Scientist: A histidine stands out at this site, on a loop beside a pocket lined with aromatic and aliphatic side chains. The target is a cupin from Natrialba, possibly just one domain of it, and the design is a 90-residue minibinder.

The target sequence is MTEPLIRTGNEIEYDAVDAADGLEKGVLIAEEHGAPNFAIRRFELEAGAAVPEHTNEVEHEQYVLQGAYTVGINDEEYEVEAGDSLLIPAGTVHWYRNESDDRGAFLCAVPNGDDEIDLLE

The starting binder is NKEERERNMRVLRELIEVLEKIAPYSPDARELYRLLRRMDEEGDFSMNNIARAYAILKRVVKEAGKFSPEVKAKLIEGARVFRKLNRDMP

The two are predicted to dock like this:
Amino acid sequence: MTEPLIRTGNEIEYDAVDAADGLEKGVLIAEEHGAPNFAIRRFELEAGAAVPEHTNEVEHEQYVLQGAYTVGINDEEYEVEAGDSLLIPAGTVHWYRNESDDRGAFLCAVPNGDDEIDLLE
Amino acid sequence: NKEERERNMRVLRELIEVLEKIAPYSPDARELYRLLRRMDEEGDFSMNNIARAYAILKRVVKEAGKFSPEVKAKLIEGARVFRKLNRDMP
Repeated sequence: MTEPLIRTGNEIEYDAVDAADGLEKGVLIAEEHGAPNFAIRRFELEAGAAVPEHTNEVEHEQYVLQGAYTVGINDEEYEVEAGDSLLIPAGTVHWYRNESDDRGAFLCAVPNGDDEIDLLE
Repeated sequence: NKEERERNMRVLRELIEVLEKIAPYSPDARELYRLLRRMDEEGDFSMNNIARAYAILKRVVKEAGKFSPEVKAKLIEGARVFRKLNRDMP
């Protein structure tokens, strides 16, 4: 049975995401903490930095906490700011740019995923 | 995270060795072997390369039943590493 858990902001360790300069990721609550269905992560992107084009196997639901970003989704560009929400469907090409003078932050929820690979064991 | 990076590099190198051995029997394994070798030799682990490698590796894992249990285990271990690297992206 999953136990209740509170993690304070000071407990969150942020790690650089090697594939994107200026991007850091903090895992807030995830499967490693006993969460059965999805993870919540907090990403910080330095002023002037970008996350290159990529796809994810699973959908991402995101909420902008601080700053403003240009977000590319497929062939369209969107401007988002603190308070805005985004849905990035699985397999969708997307990217982010922090064109502001301040560090940006957004939440990112992802499902734990369907583990087709694990079923093949 | 230094420990995780070292573990991931060990898994990557073992995966490359396995792919070299099975490349004659799988065009996808041969393609992935060449991609991963280039990524390792050039140090080019961009998000696009990771995603491309993962897509090919998933196809190779679907063939895993035609190889030994040891090969299958290493293919699956490698796939889990690439899945995590893909999921680390926003």

Colleague: That histidine is the target's His54, and the binder's last residue, Pro90, rests against it. The binder's third and fourth helices face an acidic stretch running from Asp114 to Glu121 of the target. All the structures and binding effects here come from calculation, with none measured.

Scientist: Each trial modifies the current lead, initially the starting binder. What does p.Phe45Lys do, in a binder loop?

Colleague: Predicted affinity stays about level, so the change is not kept. Phenylalanine only grazes the target's Ala19, and lysine does the same. Some contacts shift elsewhere, but this position seems too peripheral for its aromatic ring to matter.

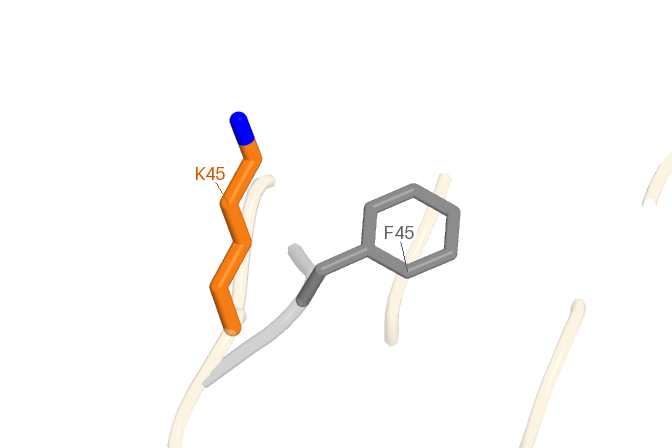
The p.Phe45Lys change, old side chain in gray and new in orange, with no target residue near enough to be drawn in blue. These views use one predicted model apiece and draw its polar contacts as dashes; the text follows the consensus of the predictions, so the two can differ.

Scientist: And p.Lys72Ile, in the fourth helix?

Colleague: Computed binding hardly moves, and the current lead stands. The lysine hydrogen-bonds to the backbone of the target's Leu120, whereas isoleucine makes no lasting contact. That bond appears dispensable, perhaps because water can replace it.

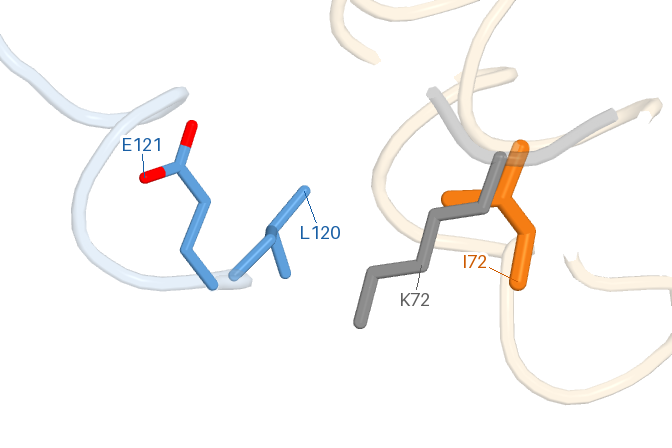
The p.Lys72Ile change beside the target's Leu120 and Glu121.

Scientist: What about p.Asp88Ala, at the end of that helix?

Colleague: It is disfavored by the calculation. The aspartate forms a salt bridge with the target's Lys25, and with alanine the binder has no reliable placement. The short acidic side chain may help position the binder's tail.

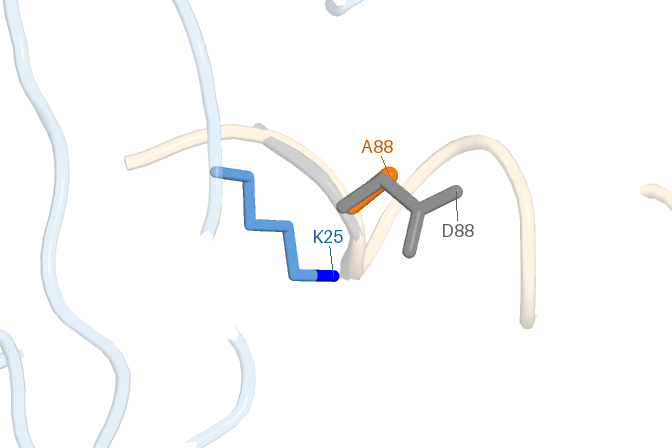
The p.Asp88Ala change with the target's Lys25.

Scientist: How does p.Phe45Met/p.Pro90Ile fare?

Colleague: Predicted affinity falls. Binder Pro90 normally nestles among the target's Leu23, Phe43, Val51, His54, Tyr96 and Phe106, with its backbone hydrogen-bonded to His54 and His94. The variant's placement is too uncertain to read new contacts. I suspect the proline, given how little binder Phe45 touches, but this pair cannot settle it.

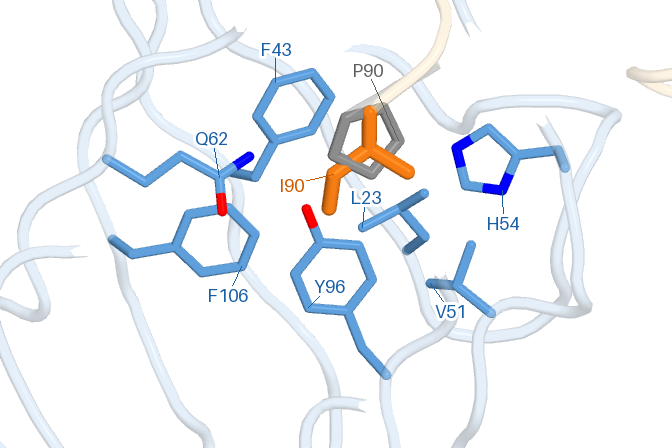
The p.Pro90Ile change among target residues including Leu23, Phe43, His54 and Tyr96.

Scientist: Take p.Ile76Thr/p.Asp88Lys, both in the fourth helix.

Colleague: That is expected to hurt. Binder Ile76 lies against the target's Ile117 and Glu121, and the smaller, more polar threonine loses that packing. Lysine at 88 gives up the salt bridge and merely brushes the target's Val17, Lys25 and Phe43, putting a positive charge near another. Either change could be responsible.

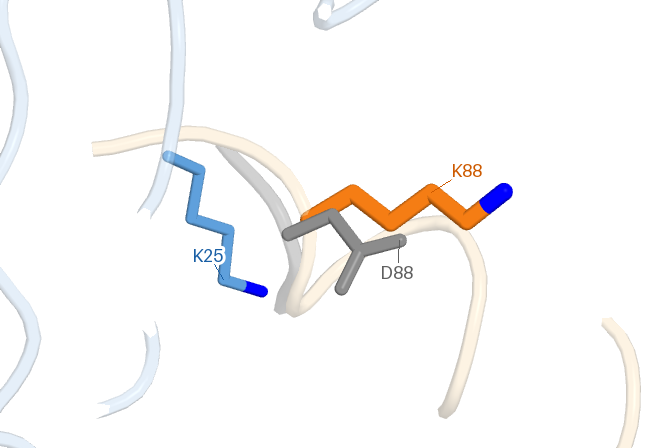
The p.Asp88Lys change with the target's Lys25.

Scientist: And p.Ile76Thr/p.Pro90Asn?

Colleague: Computed binding goes down steeply, and no dependable arrangement of the complex emerges. Both changes put polar groups where nonpolar side chains had packed, against the target's Ile117 and in its aromatic pocket. Weakening separate anchors together could explain the size of the drop.

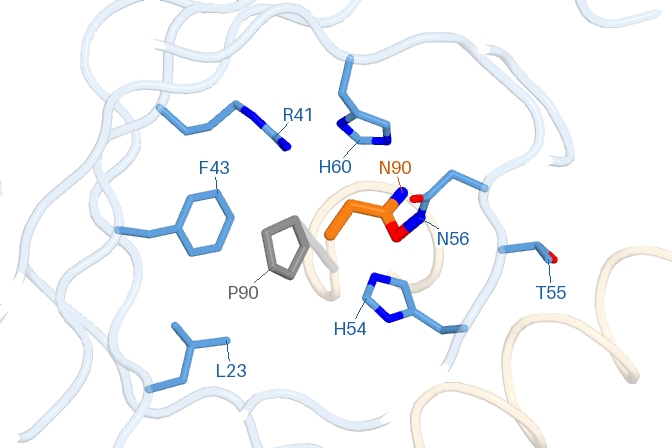
The p.Pro90Asn change near the target's Leu23, Arg41, Phe43, His54 and His60.

Scientist: What does p.Pro90Ile do by itself?

Colleague: It is computed to be unfavorable, again with no trustworthy placement. So losing the proline is enough, even when the replacement is hydrophobic. I infer that the pocket suits the compact ring, which also restricts the backbone and may hold it ready for hydrogen bonding.

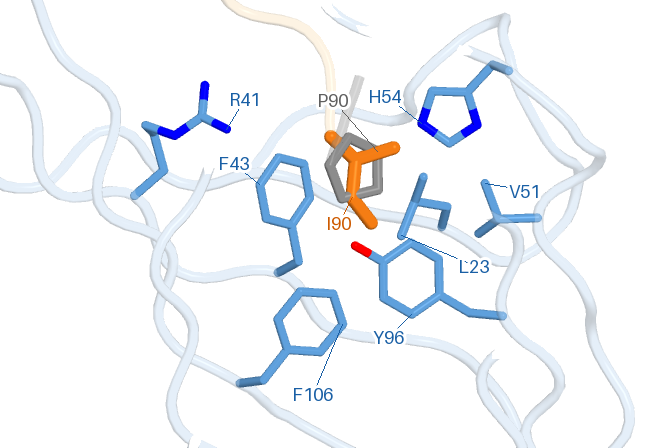
The p.Pro90Ile change with the target's Leu23, Phe43, Val51, His54, Tyr96 and Phe106.

Scientist: What happens with p.Val61Leu/p.Asn86Gln, in the third and fourth helices?

Colleague: Predicted affinity rises, and this becomes the current lead. Leucine, like valine, packs against the target's Leu120, and its extra reach may improve the fit. Binder Asn86 had hydrogen bonds involving the target's Thr55, Asn56 and Glu57, while glutamine only skims Thr55 and Asn56. Elsewhere, binder Arg83 gains packing with the target's Ile117, and binder Met89 with Ala19. Better packing may outweigh the lost bonds, though neither change can take the credit alone.

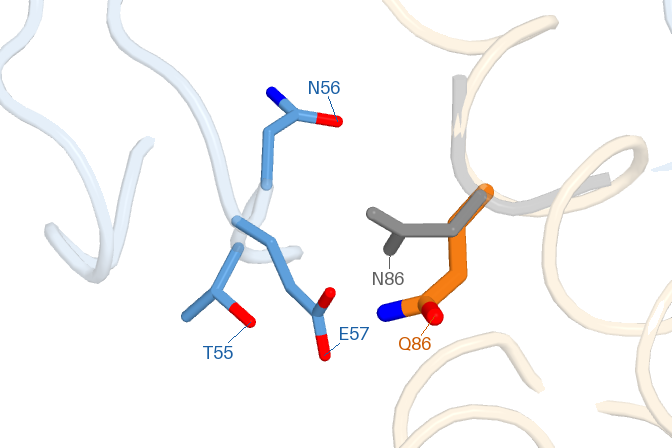
The p.Asn86Gln change beside the target's Thr55, Asn56 and Glu57.

Scientist: On that background, what of p.Tyr54Phe/p.Met89Leu?

Colleague: The calculation disfavors the pair. In the third helix, phenylalanine preserves the tyrosine's packing against the target's Glu57 and Ile117. In the tail, leucine still touches the target's Ala19 and His54 and adds Val51, but the backbone hydrogen bond to Arg41 disappears. Binder Met47 and Pro90 also lose their packing with His54. Branched leucine may seat the tail less well than flexible methionine, although the missing hydroxyl could matter too.

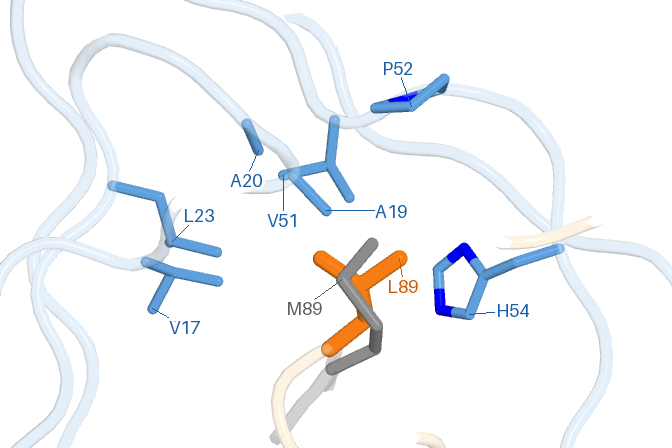
The p.Met89Leu change near the target's Ala19, Val51, Pro52 and His54.

Scientist: And p.Lys74Ile/p.Asp88Glu, in the fourth helix?

Colleague: Computed binding goes down. Neither residue at binder position 74 has a persistent target contact, and glutamate retains the salt bridge to the target's Lys25. Binder Ile76 does slip off the target's Ile117, but the contacts offer no clear explanation. The acid's length may matter, or the change at 74 may affect the binder itself.

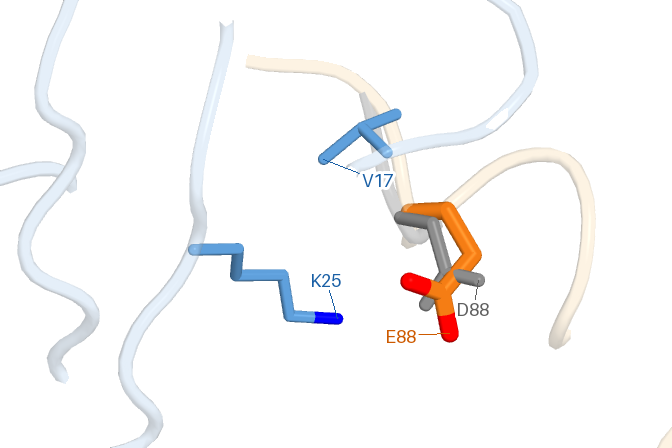
The p.Asp88Glu change with the target's Val17 and Lys25.

Scientist: How about p.Met47Val, in the third helix?

Colleague: This change is expected to hurt. Methionine spans the target's Ala19 and His54, while valine touches Pro52 and His54 and no longer reaches Ala19. The longer side chain probably covers this surface better, and valine is also less comfortable in a helix.

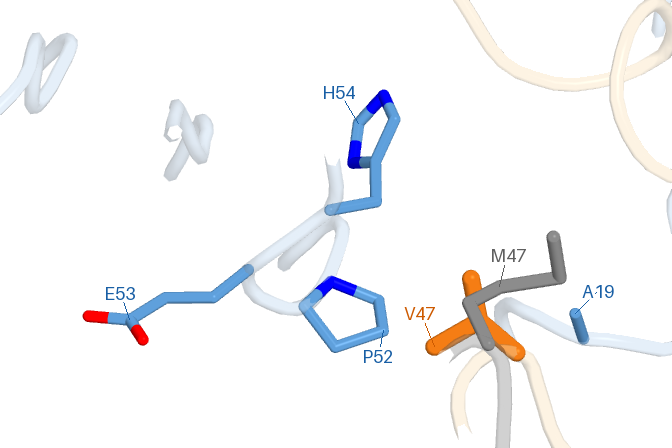
The p.Met47Val change with the target's Ala19, Pro52, Glu53 and His54.

Scientist: What about p.Asn1Ser, at the very start of the binder?

Colleague: It is computed to be roughly neutral and is left behind. Neither small polar residue holds on to the target. Binder Arg83 picks up a hydrogen bond to the backbone of the target's Asp114, with no evident benefit.

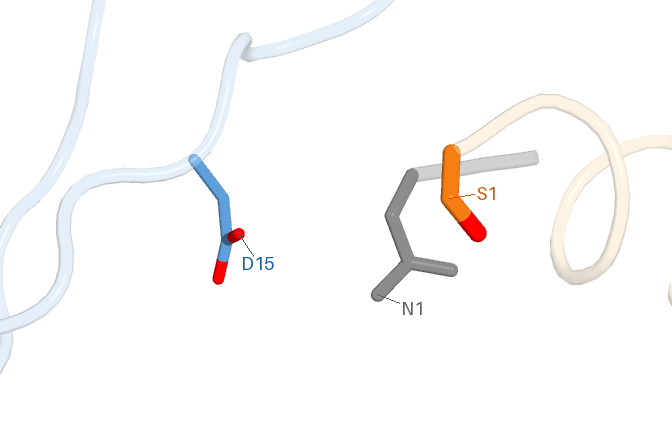
The p.Asn1Ser change near the target's Asp15.

Scientist: Where does p.Leu61Glu/p.Arg87Tyr leave us?

Colleague: With a fall in predicted affinity. Glutamate abandons the leucine's contact with the target's Leu120 and sits near Asp118, where like charges should repel. Binder Arg87, in the fourth helix, hydrogen-bonds to the backbone of the target's Pro111 and Asn112. Tyrosine keeps the Pro111 bond and packs against Val58, Val110 and Pro111, but loses Asn112. The charge clash is a plausible cause, though it is not isolated.

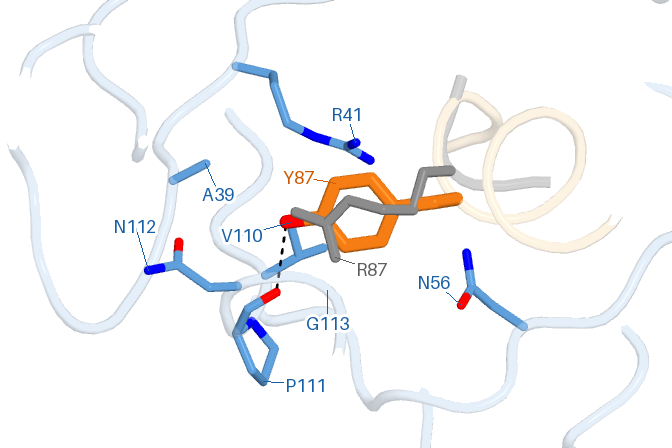
The p.Arg87Tyr change near the target's Arg41, Val110, Pro111 and Asn112.

Scientist: And p.Lys58Arg/p.Arg87Gln?

Colleague: That combination is computed to be unfavorable. Arginine at 58, in the third helix, maintains the lysine's salt bridge with the target's Glu57. Glutamine at 87 keeps the bond from its own backbone to the target's Arg41 but loses those to Pro111 and Asn112, perhaps for lack of reach. Binder Lys72 and Ile76 also lose contacts with the target's far end, so the effect may extend along the helix.

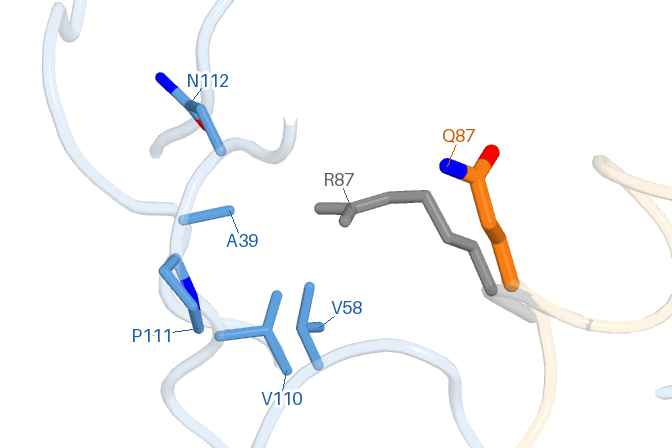
The p.Arg87Gln change near the target's Val58, Val110, Pro111 and Asn112.

Scientist: What is the result for p.Lys72His/p.Met89Arg?

Colleague: It is strongly disfavored by the calculation. Histidine still hydrogen-bonds to the target's Leu120 but lacks the packing that lysine has with Leu120 and Glu121 in the current lead. Arginine preserves the methionine's contacts and adds a bond to the backbone of the target's Thr55, while binder Arg87 loses its bond to Asn112. These shifts hardly explain so large a drop. Since position 72 tolerated isoleucine earlier, I suspect the cost of confining a charge near the pocket.

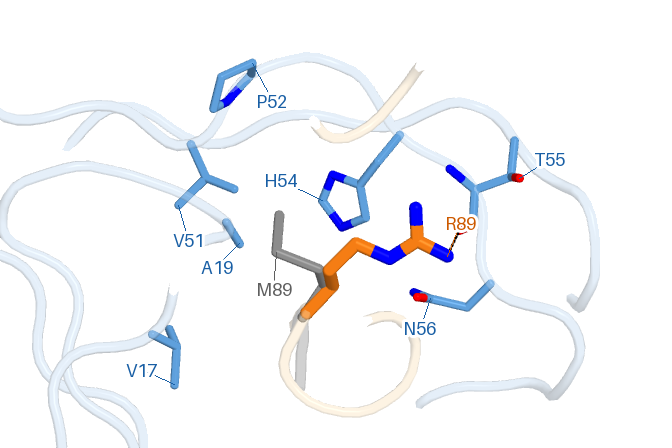
The p.Met89Arg change near the target's Ala19, His54, Thr55 and Asn56.

Scientist: How does p.Asn1Lys/p.Ala79Val come out?

Colleague: Computed binding goes down. Lysine gains a hydrogen bond to the backbone of the target's Ala16, where asparagine had no stable contact. Valine, in the fourth helix, touches the target's Ile117 as alanine did. However, binder Arg80 loses its salt bridge to Asp118, and binder Arg83 its packing with Ile117. The bulkier valine may crowd the helix away, though the pairing leaves that unproven.

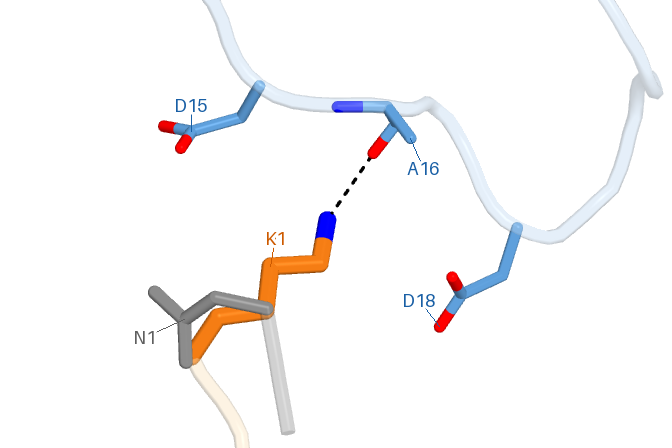
The p.Asn1Lys change with the target's Asp15, Ala16 and Asp18.

Scientist: What about p.Glu4Arg, in the first helix?

Colleague: It is favored by the calculation and joins the current lead. Glutamate had no regular partner, whereas arginine forms salt bridges with the target's Asp15 and Asp18 and hydrogen-bonds to the backbone of Ala16. The gain comes from this change alone, most likely because a long positive side chain replaces a negative one facing an acidic loop.

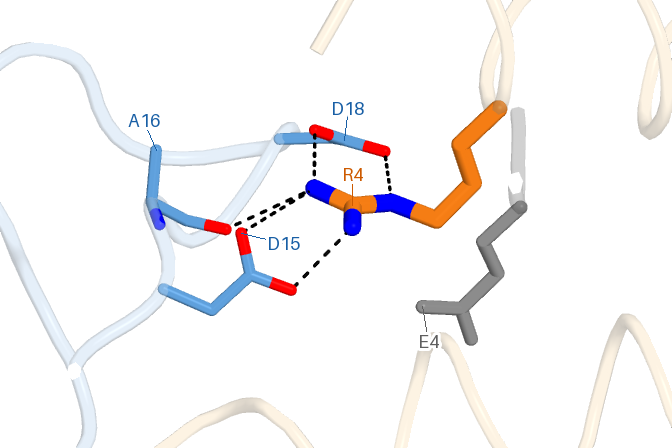
The p.Glu4Arg change with the target's Asp15, Ala16 and Asp18.

Scientist: And p.Asn48Arg/p.Arg80Lys, in the third and fourth helices?

Colleague: The pair is expected to help, and both changes pass into the current lead. Binder Asn48 only grazed the target's Glu53 and His54, and arginine there has no steady partner. Lysine at 80 keeps the salt bridge to the target's Glu121, gives up the one to Asp118, and packs against Ile117 instead of Glu121. That packing or the added positive charge near an acidic target could be the reason, but the contacts do not decide it.

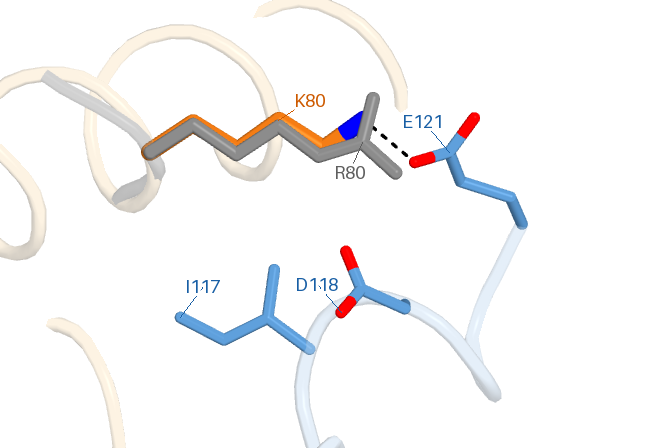
The p.Arg80Lys change with the target's Ile117, Asp118 and Glu121.

Scientist: What does p.Lys58Leu/p.Arg87Gly do?

Colleague: Predicted affinity falls. Leucine trades the salt bridge with the target's Glu57 for packing against Glu116. Glycine keeps the backbone bond to the target's Arg41 and removes the like charge beside it, but forfeits the packing with Val110 and the bond to Pro111. It may also loosen the helix. Either change could account for the loss.

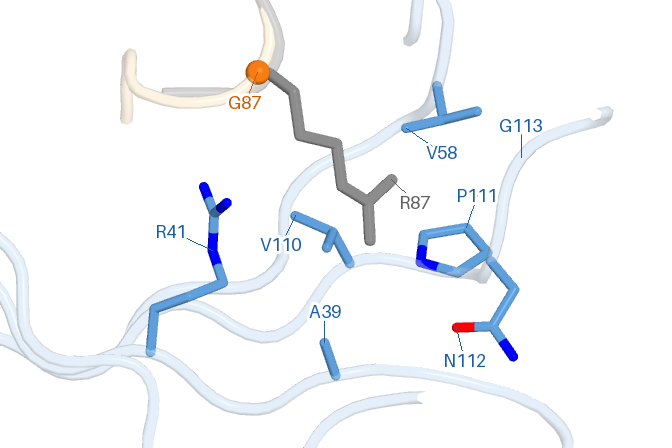
The p.Arg87Gly change near the target's Arg41, Val110, Pro111 and Asn112.

Scientist: Which design is best overall?

Colleague: The one carrying p.Glu4Arg/p.Asn48Arg/p.Val61Leu/p.Arg80Lys/p.Asn86Gln. Its predicted affinity is far above that of the starting binder, and its interface is modelled with confidence.

Its sequence is NKERRERNMRVLRELIEVLEKIAPYSPDARELYRLLRRMDEEGDFSMRNIARAYAILKRVLKEAGKFSPEVKAKLIEGAKVFRKLQRDMP

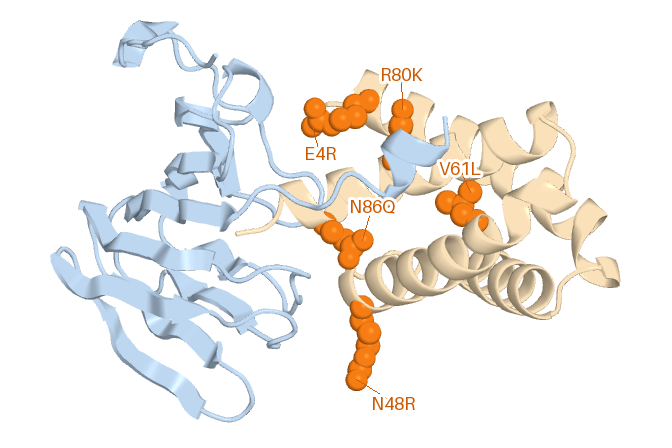
The final complex, with the target in pale blue, the binder in pale orange and the side chains that differ from the start as orange spheres.

Scientist: So what does this target want from a binder?

Colleague: The predictions favor a terminal proline in the pocket by the target's His54, with binder Asp88 paired to the target's Lys25. Nearby, they favor long, flexible, nonpolar side chains, as in binder Met47 and, less certainly, Met89. For the target's Ile117 and Leu120, they favor the packing supplied by binder Tyr54, Leu61, Ile76 and a small Ala79, although that evidence comes from paired changes.

They also favor positive side chains facing the target's acids: binder Arg4 and Arg5 at the Asp15 to Asp18 loop, binder Lys58 at Glu57, binder Lys80 at Glu121 and binder Arg83 at Asp118. Binder Arg87 looks worth keeping, though it is never replaced alone. Binder positions 1, 45 and 72 each tolerate the single change tried.

The predictions argue against replacing Pro90, shortening Met47 or stripping the acid from 88. More tentatively, they warn against an acid at 61, a polar residue at 76, extra bulk at 79 and a positive charge at 89.